Interviewer: The target is a DUF1320 domain-containing protein from Acetobacteraceae, and the site is a mostly helical surface with adjoining loops.

Target sequence: MSQYAQLADMREAFGDEELVLVTTPEGQPRETIDASRVNTELVTASAEIDSYLRQRYQMPINGTDPMIARVCCDIARWRLWNRSDVEPSNAVRGGYKDAVAWLKAVNVGNVTLDGEIAINVGTDFSNFVARRPAFVGRGP

Starting minibinder, 68 residues: QSASGTAAERHARKKRLRGRRLPRAEELQFLRDSLVDFAEDRWDIYKRRGFKSVDEHVNFIMARVAAN

Modelled complex:
Amino acid sequence: MSQYAQLADMREAFGDEELVLVTTPEGQPRETIDASRVNTELVTASAEIDSYLRQRYQMPINGTDPMIARVCCDIARWRLWNRSDVEPSNAVRGGYKDAVAWLKAVNVGNVTLDGEIAINVGTDFSNFVARRPAFVGRGP
Amino acid sequence: QSASGTAAERHARKKRLRGRRLPRAEELQFLRDSLVDFAEDRWDIYKRRGFKSVDEHVNFIMARVAAN
């Protein structure tokens, strides 16, 4: 999966008023959400998440832990505020800080993602079992 | 020097362009500058993501953004 949250998730989490505010260009009427700008930041946030997880888990991840979508939204929110002409509030900064802290905890192994396939459990799984001489799906 | 320039150049560009609608190529450059600033501020603390440099990390992200 290349995108861990969608515009609908952002709207549910933060509301349309904020999203209109942070995606409306300087000097323009605050009327609609710029979905293209939101999606760009969601893709950016998803790539940032991958950058933390790729050393611990095989890519692509399934994305089953609900914290992944929440973290994606909080990072995208912070990036939208930083792209806008308004400074992020302490709430926005705090959400971002907590999201990164969670990703760091996953990266170092203090948090585990049960629905994902871990790598480097004492071996290099890049040549994983699918490449074992004897074969697909079997043991030694 | 990377395409993003020095930190001072990036900061000045961000201040000038923040909040403005930009053509796509300039939007991508603005995004890249922001990612470089962020990664440089934190790179000494958090090199464990397996990238050799800030630029390699930023390129990883930008490749996904450009594909969408």

How do the two meet?

Designer: A binder loop lies against the target around R83 to E87. The binder's second helix runs from target R37 toward Y52 and Q55, and its third covers the target helix bearing T44, A47 and S51. All structures and effects on binding here are computed from a model's assessment of the interface, not measured. Each variant is compared with the template, meaning the best design so far.

Interviewer: What does E27A do in the second helix?

Designer: It is predicted to bind far worse. Binder E27 forms salt bridges with target R37 and R83. Alanine has neither the charge nor the reach for them, and the binder can no longer be placed reliably.

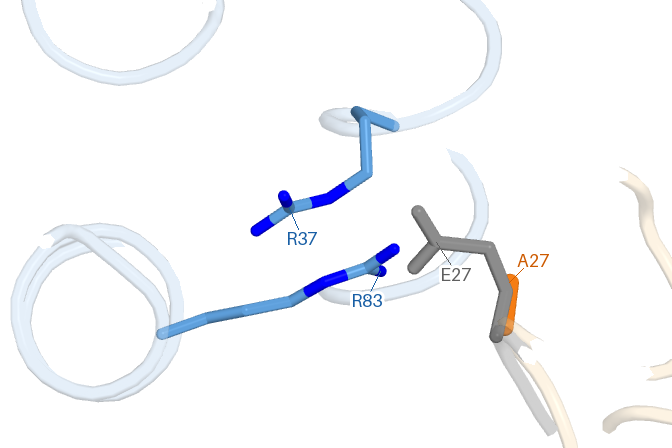
E27A beside target R37 and R83, with the old side chain gray, the new one orange and target residues blue. Dashes in these pictures mark polar contacts in a single prediction; the text follows the consensus of the predictions, so the two can differ.

Interviewer: And E27Q?

Designer: This too is a far poorer predicted binder, with an uncertain placement. Glutamine keeps roughly the shape of glutamate and can still hydrogen bond, so the two variants together suggest that the negative charge matters beside these target arginines.

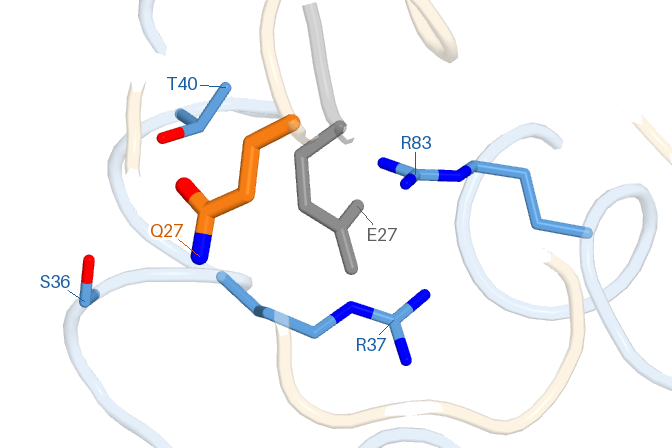
E27Q with target S36, R37, T40 and R83.

Interviewer: What about F51Y, in the loop between the second and third helices?

Designer: Predicted binding is about the same, so the template stays. The phenylalanine rests against target S51 and R54, whereas the tyrosine meets target Y52 and N107. Binder R49 loses several contacts while binder K14 and F30 reach target N82, so gains and losses may cancel.

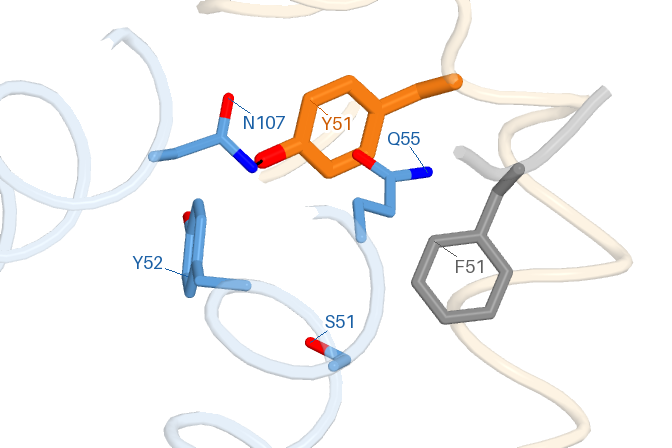
F51Y near target S51, Y52, Q55 and N107, with the old binder laid onto the new pose.

Interviewer: How does L22W fare, in the loop before the second helix?

Designer: It is predicted to impair binding. Leucine only grazes target R83, and tryptophan lies more fully against it. However, binder R18, G19 and R20 each lose a hydrogen bond to the target, which suggests that the bulky ring disturbs the loop's fit.

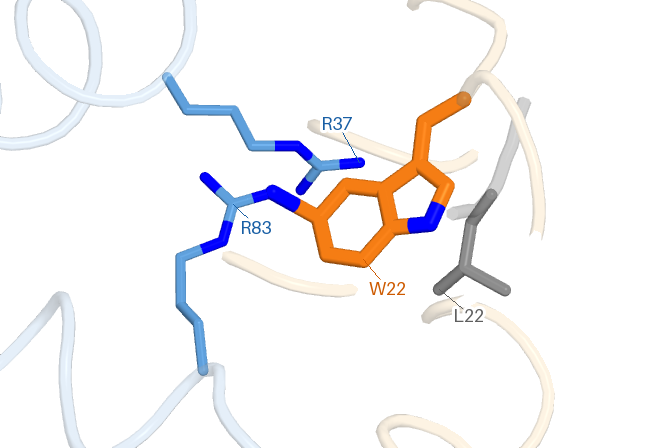
L22W with target R37 and R83.

Interviewer: And R20Y+E27K?

Designer: The pair is predicted to bind far worse, and no dependable arrangement emerges. In the template, the backbone of binder R20 hydrogen bonds to target R83, and binder E27 pairs with target R37 and R83. Lysine would plausibly repel those arginines, though its effect cannot be separated from the tyrosine's.

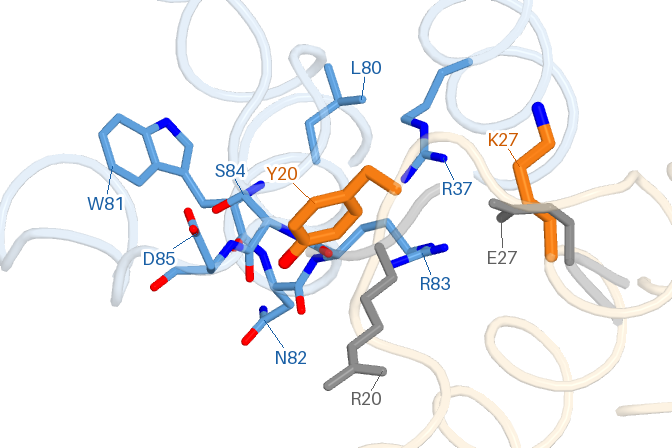
R20Y+E27K laid onto the earlier design's pose, near target R37 and L80 through D85.

Interviewer: What happens with L31I, in the second helix?

Designer: It is predicted to bind far better and becomes the template. Both side chains only brush target T40, E41 and T44, and leucine also skims target R79. Binder K14 and F30 gain contacts with target N82, while binder E27 settles against target R83 and gives up its bridge to R37. The branching of isoleucine may alter how the helix sits, but its own contacts do not explain so large a gain.

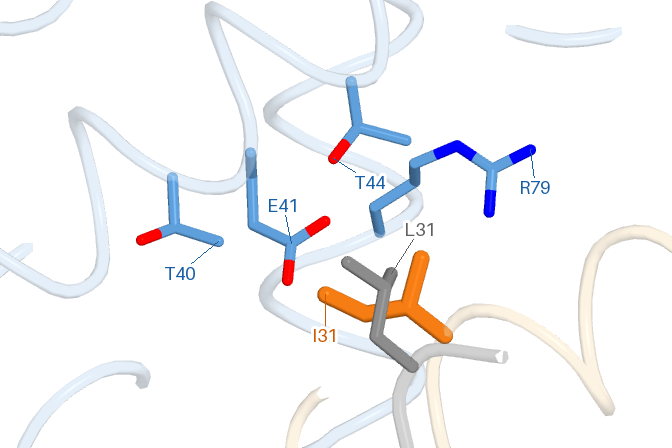
L31I with target T40, E41, T44 and R79.

Interviewer: What does F51Y do on this template?

Designer: It is predicted to be harmless but brings no gain, so it is not kept. In place of phenylalanine's packing against target S51 and R54, tyrosine hydrogen bonds to the backbone of S51, apparently an even trade.

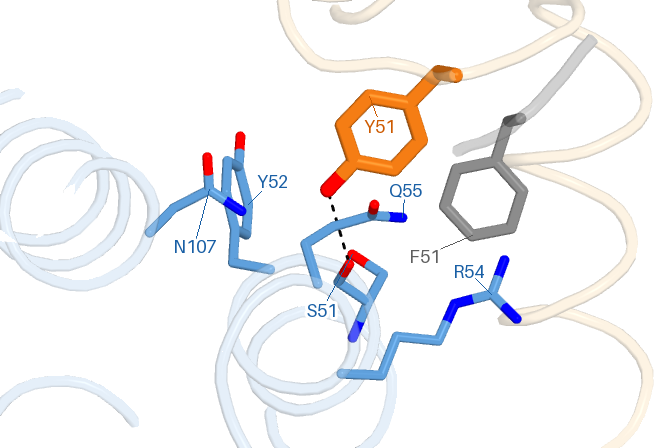
F51Y with target S51, Y52, R54, Q55 and N107.

Interviewer: And R49L+F51Y?

Designer: This is predicted to improve binding, and both substitutions enter the template. At the end of the second helix, binder R49 hydrogen bonds to target S51 and lies against Y52 and N107. Leucine drops that bond and nestles among target Y52, Q55 and N107, while the tyrosine again bonds to the target backbone. Since F51Y alone changes little, leucine probably supplies the gain, perhaps because a compact nonpolar group suits the target's aromatic ring. It may still need the tyrosine alongside.

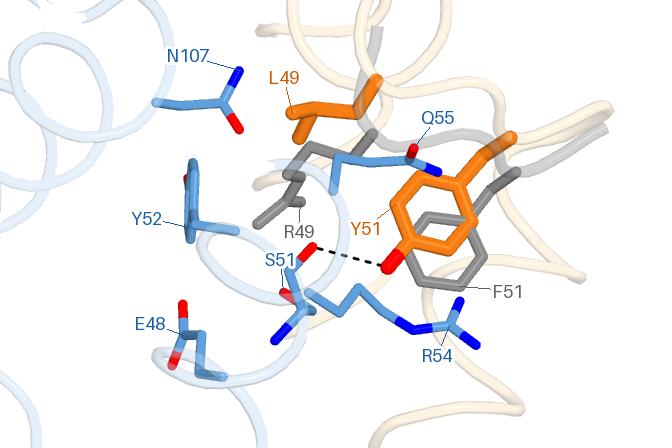
R49L+F51Y with target E48, S51, Y52, R54, Q55 and N107.

Interviewer: What about I31S?

Designer: It is predicted to be very harmful. Serine exchanges light contact with target T40, E41 and T44 for a hydrogen bond to target R83, and binder E27 regains its bridge to target R37. Those polar additions do not compensate. As leucine also trails isoleucine, the position seems sensitive to nonpolar shape as well as size.

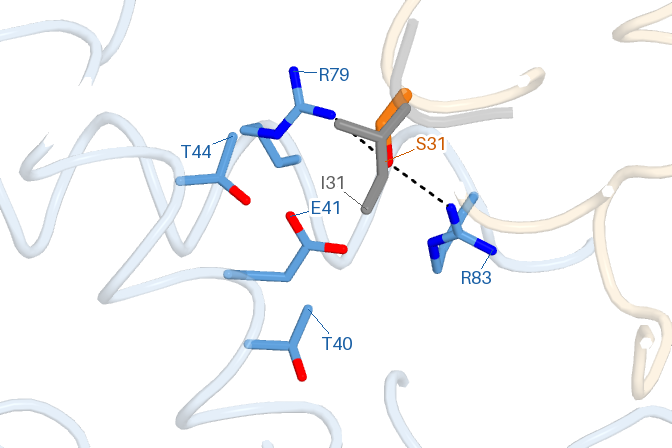
I31S with target T40, E41, T44, R79 and R83.

Interviewer: And R24E, early in the second helix?

Designer: That variant is a far poorer predicted binder. Arginine makes only glancing contact with target T40, and glutamate has no consistent partner. Binder E27 also stops resting against target R83. A changed local charge balance may be involved, but the contacts give no clear explanation.

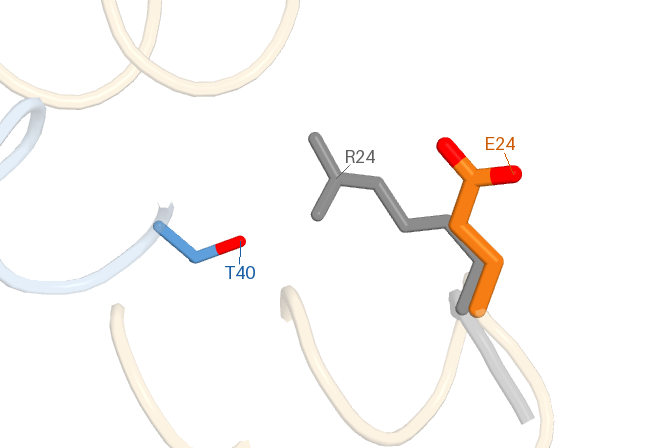
R24E beside target T40.

Interviewer: How does Y46I do, toward the other end of that helix?

Designer: It is predicted to be helpful and is carried forward. The tyrosine leans on target Y52 and hydrogen bonds to it, while isoleucine hardly reaches it. Losing contact does not account for the gain, though a smaller side chain might let its neighbors sit more comfortably.

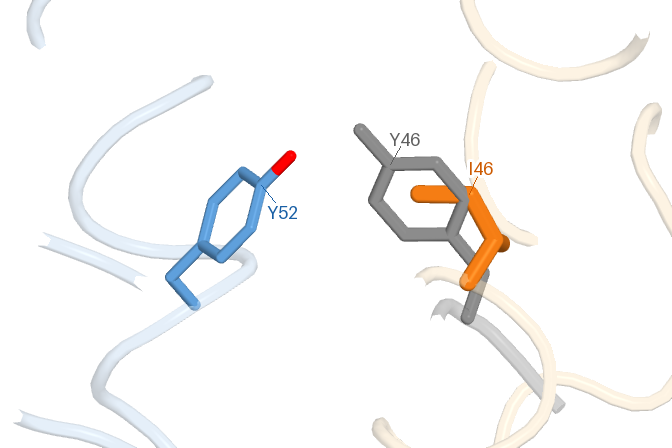
Y46I beside target Y52.

Interviewer: What does I61R do in the third helix?

Designer: It is predicted to impair binding severely. Isoleucine fits against target A47, E48 and S51, and with arginine the model cannot settle on a placement. A long, charged side chain probably has too little room between the helices, even with an acidic target residue nearby.

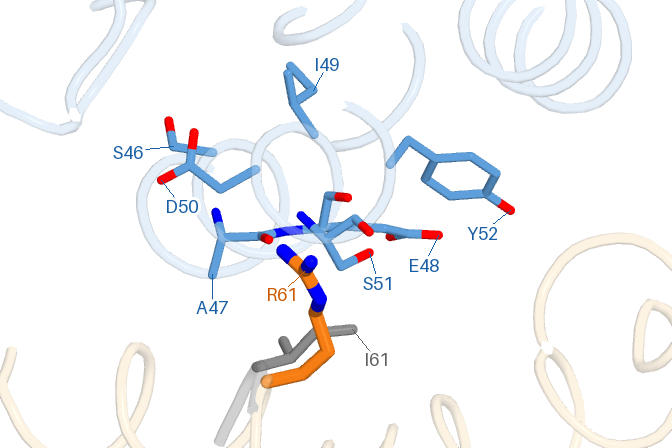
I61R laid onto the earlier design's pose, with target S46 through Y52.

Interviewer: And the loop substitution R18W?

Designer: It is predicted to bind far worse. Arginine hydrogen bonds to the backbone of target S84 and V86 and forms a salt bridge with E87. Tryptophan instead lies against target R83, and binder K14, G19 and R21 lose contacts as well. The arginine's charged, hydrogen-donating tip appears to anchor this whole stretch.

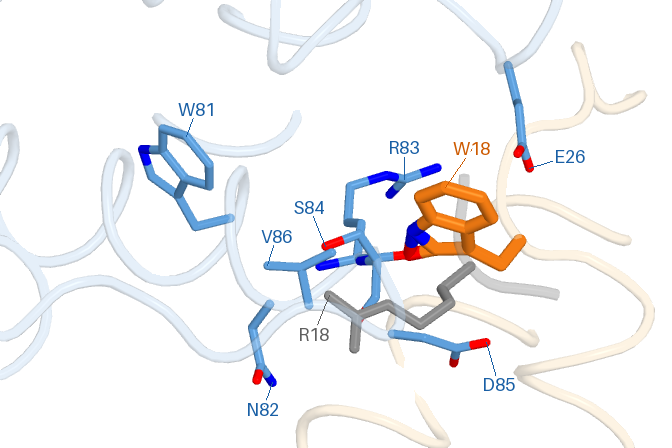
R18W with target E26 and W81 through V86.

Interviewer: What about R64E, in the third helix?

Designer: Predicted binding is essentially unchanged, and the template keeps arginine. The salt bridge with target D50 disappears, but glutamate maintains contact with target A47 and adds M1. That bridge seems dispensable, perhaps because it lies near the edge of the interface.

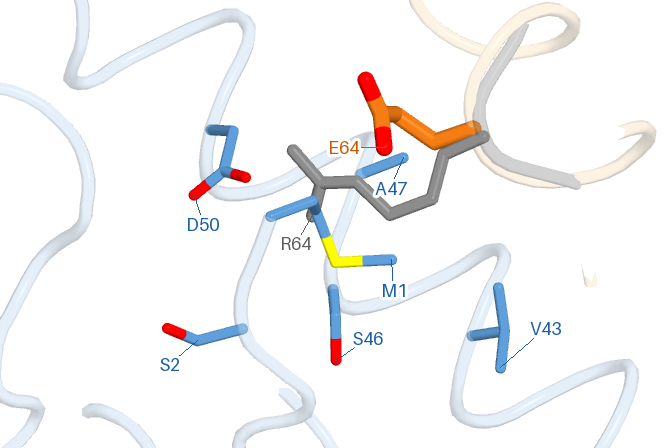
R64E with target M1, S2, V43, S46, A47 and D50.

Interviewer: And G50L, just after the second helix?

Designer: It is predicted to be very harmful, leaving the binder's position unresolved. Glycine has only slight contact with target Q55, so lost contact is an unlikely cause. The turn may need backbone angles that glycine adopts easily, or it may lack space for leucine.

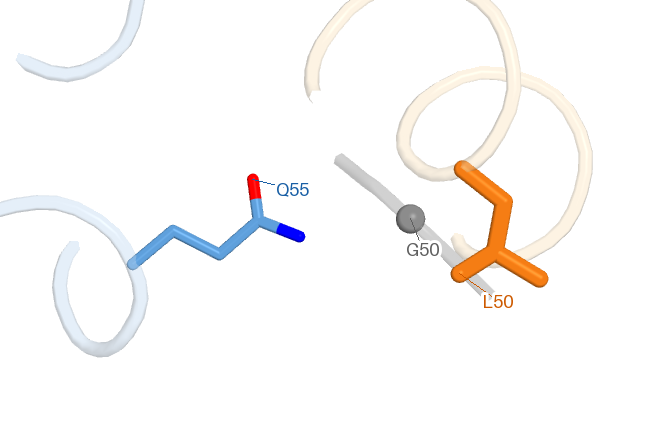
G50L laid onto the earlier design's pose, beside target Q55.

Interviewer: How does V65A fare, late in the third helix?

Designer: It is predicted to bind about as well and is not adopted. Alanine sits against target T44 just as valine does, so the extra methyl groups seem to contribute little.

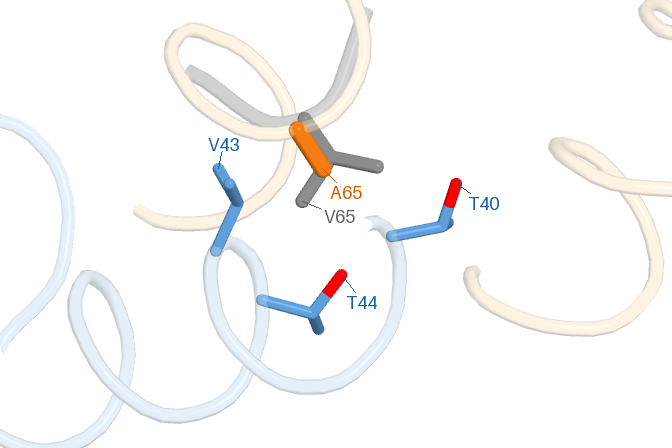
V65A with target T40, V43 and T44.

Interviewer: What happens with G19E+I61H?

Designer: Together they are predicted to bind far worse, with no trustworthy placement. Binder G19 makes backbone hydrogen bonds with target E26 and R83, and binder I61 fits against target A47, E48 and S51. Glutamate could crowd the loop, and a polar histidine ring could spoil the helix packing. Either or both may be responsible.

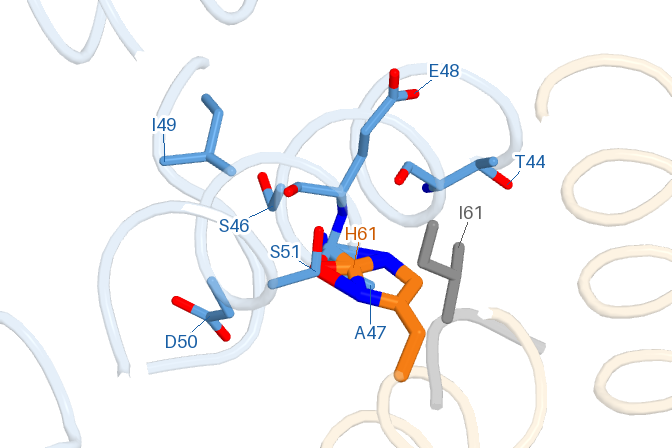
I61H with target T44 and S46 through S51.

Interviewer: And F38D, midway along the second helix?

Designer: The substitution is predicted to be neutral, so phenylalanine stays. Its ring lies against target Y96 and V100. Aspartate instead hydrogen bonds to target W78 and Y96 and pairs with R79, while binder R42 gains bonds to target E48 and Y52. This patch offers both nonpolar surface and polar partners, which may be why either chemistry works.

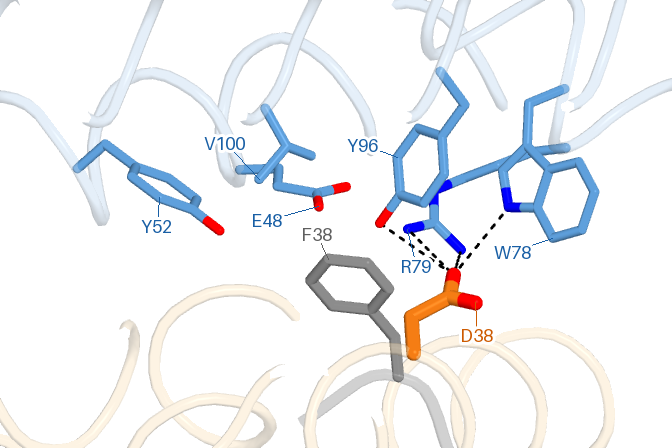
F38D with target E48, Y52, W78, R79, Y96 and V100.

Interviewer: What about R20I+Y51Q?

Designer: This is a far poorer predicted binder, and its pose shifts. Isoleucine engages target P25 and R37, which arginine only skims. Glutamine hydrogen bonds to target S51 but lacks the tyrosine's ring packing and its bond to target R54. Binder K14 and R18 lose their hydrogen bonds to target N82, S84 and V86. That disruption may explain the drop, but neither substitution can be singled out.

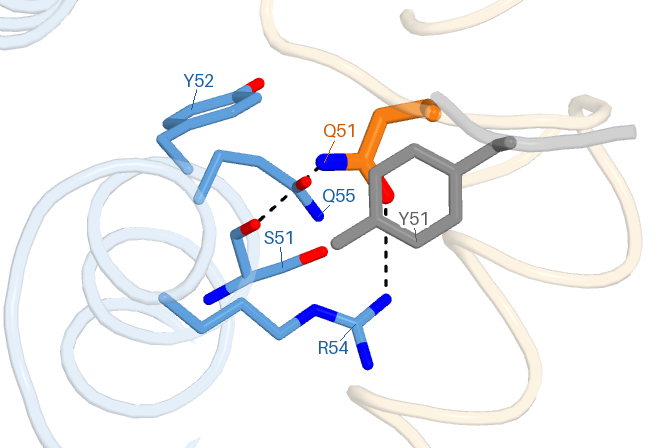
Y51Q with target S51, Y52, R54 and Q55.

Interviewer: Which design comes out best overall?

Designer: The one carrying L31I+Y46I+R49L+F51Y. It is predicted to bind far better than the start, and its interface is modelled with confidence.

Its sequence: QSASGTAAERHARKKRLRGRRLPRAEELQFIRDSLVDFAEDRWDIIKRLGYKSVDEHVNFIMARVAAN

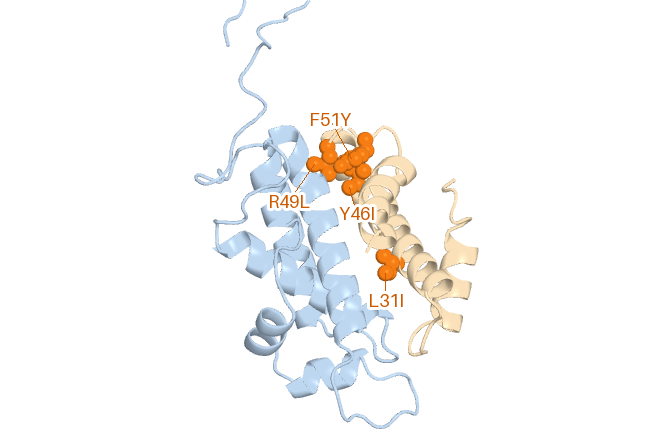
The whole final complex, with the target pale blue, the binder pale orange and side chains that differ from the start as orange spheres.

Interviewer: So what does this target want from a binder?

Designer: Around target R83 to E87, the predictions favor complementary charges and backbone hydrogen bonds. That means arginine at binder position 18, glutamate at 27 and a loop that keeps binder G19 close to the target backbone.

Along the target helix from T40 to Q55, they favor well-fitted nonpolar side chains: isoleucine at binder positions 31, 46 and 61, and leucine at 49 together with tyrosine at 51. They also favor keeping binder G50 and R24, although both have little direct contact. Binder positions 38, 64 and 65 tolerate the substitutions tried.

The predictions argue against removing the charge at binder position 27, reversing it at 24, and placing tryptophan at 18 or 22, serine at 31, leucine at 50 or arginine at 61. They favor an overall fit that preserves the loop's anchoring and the packing between helices over simply adding contacts.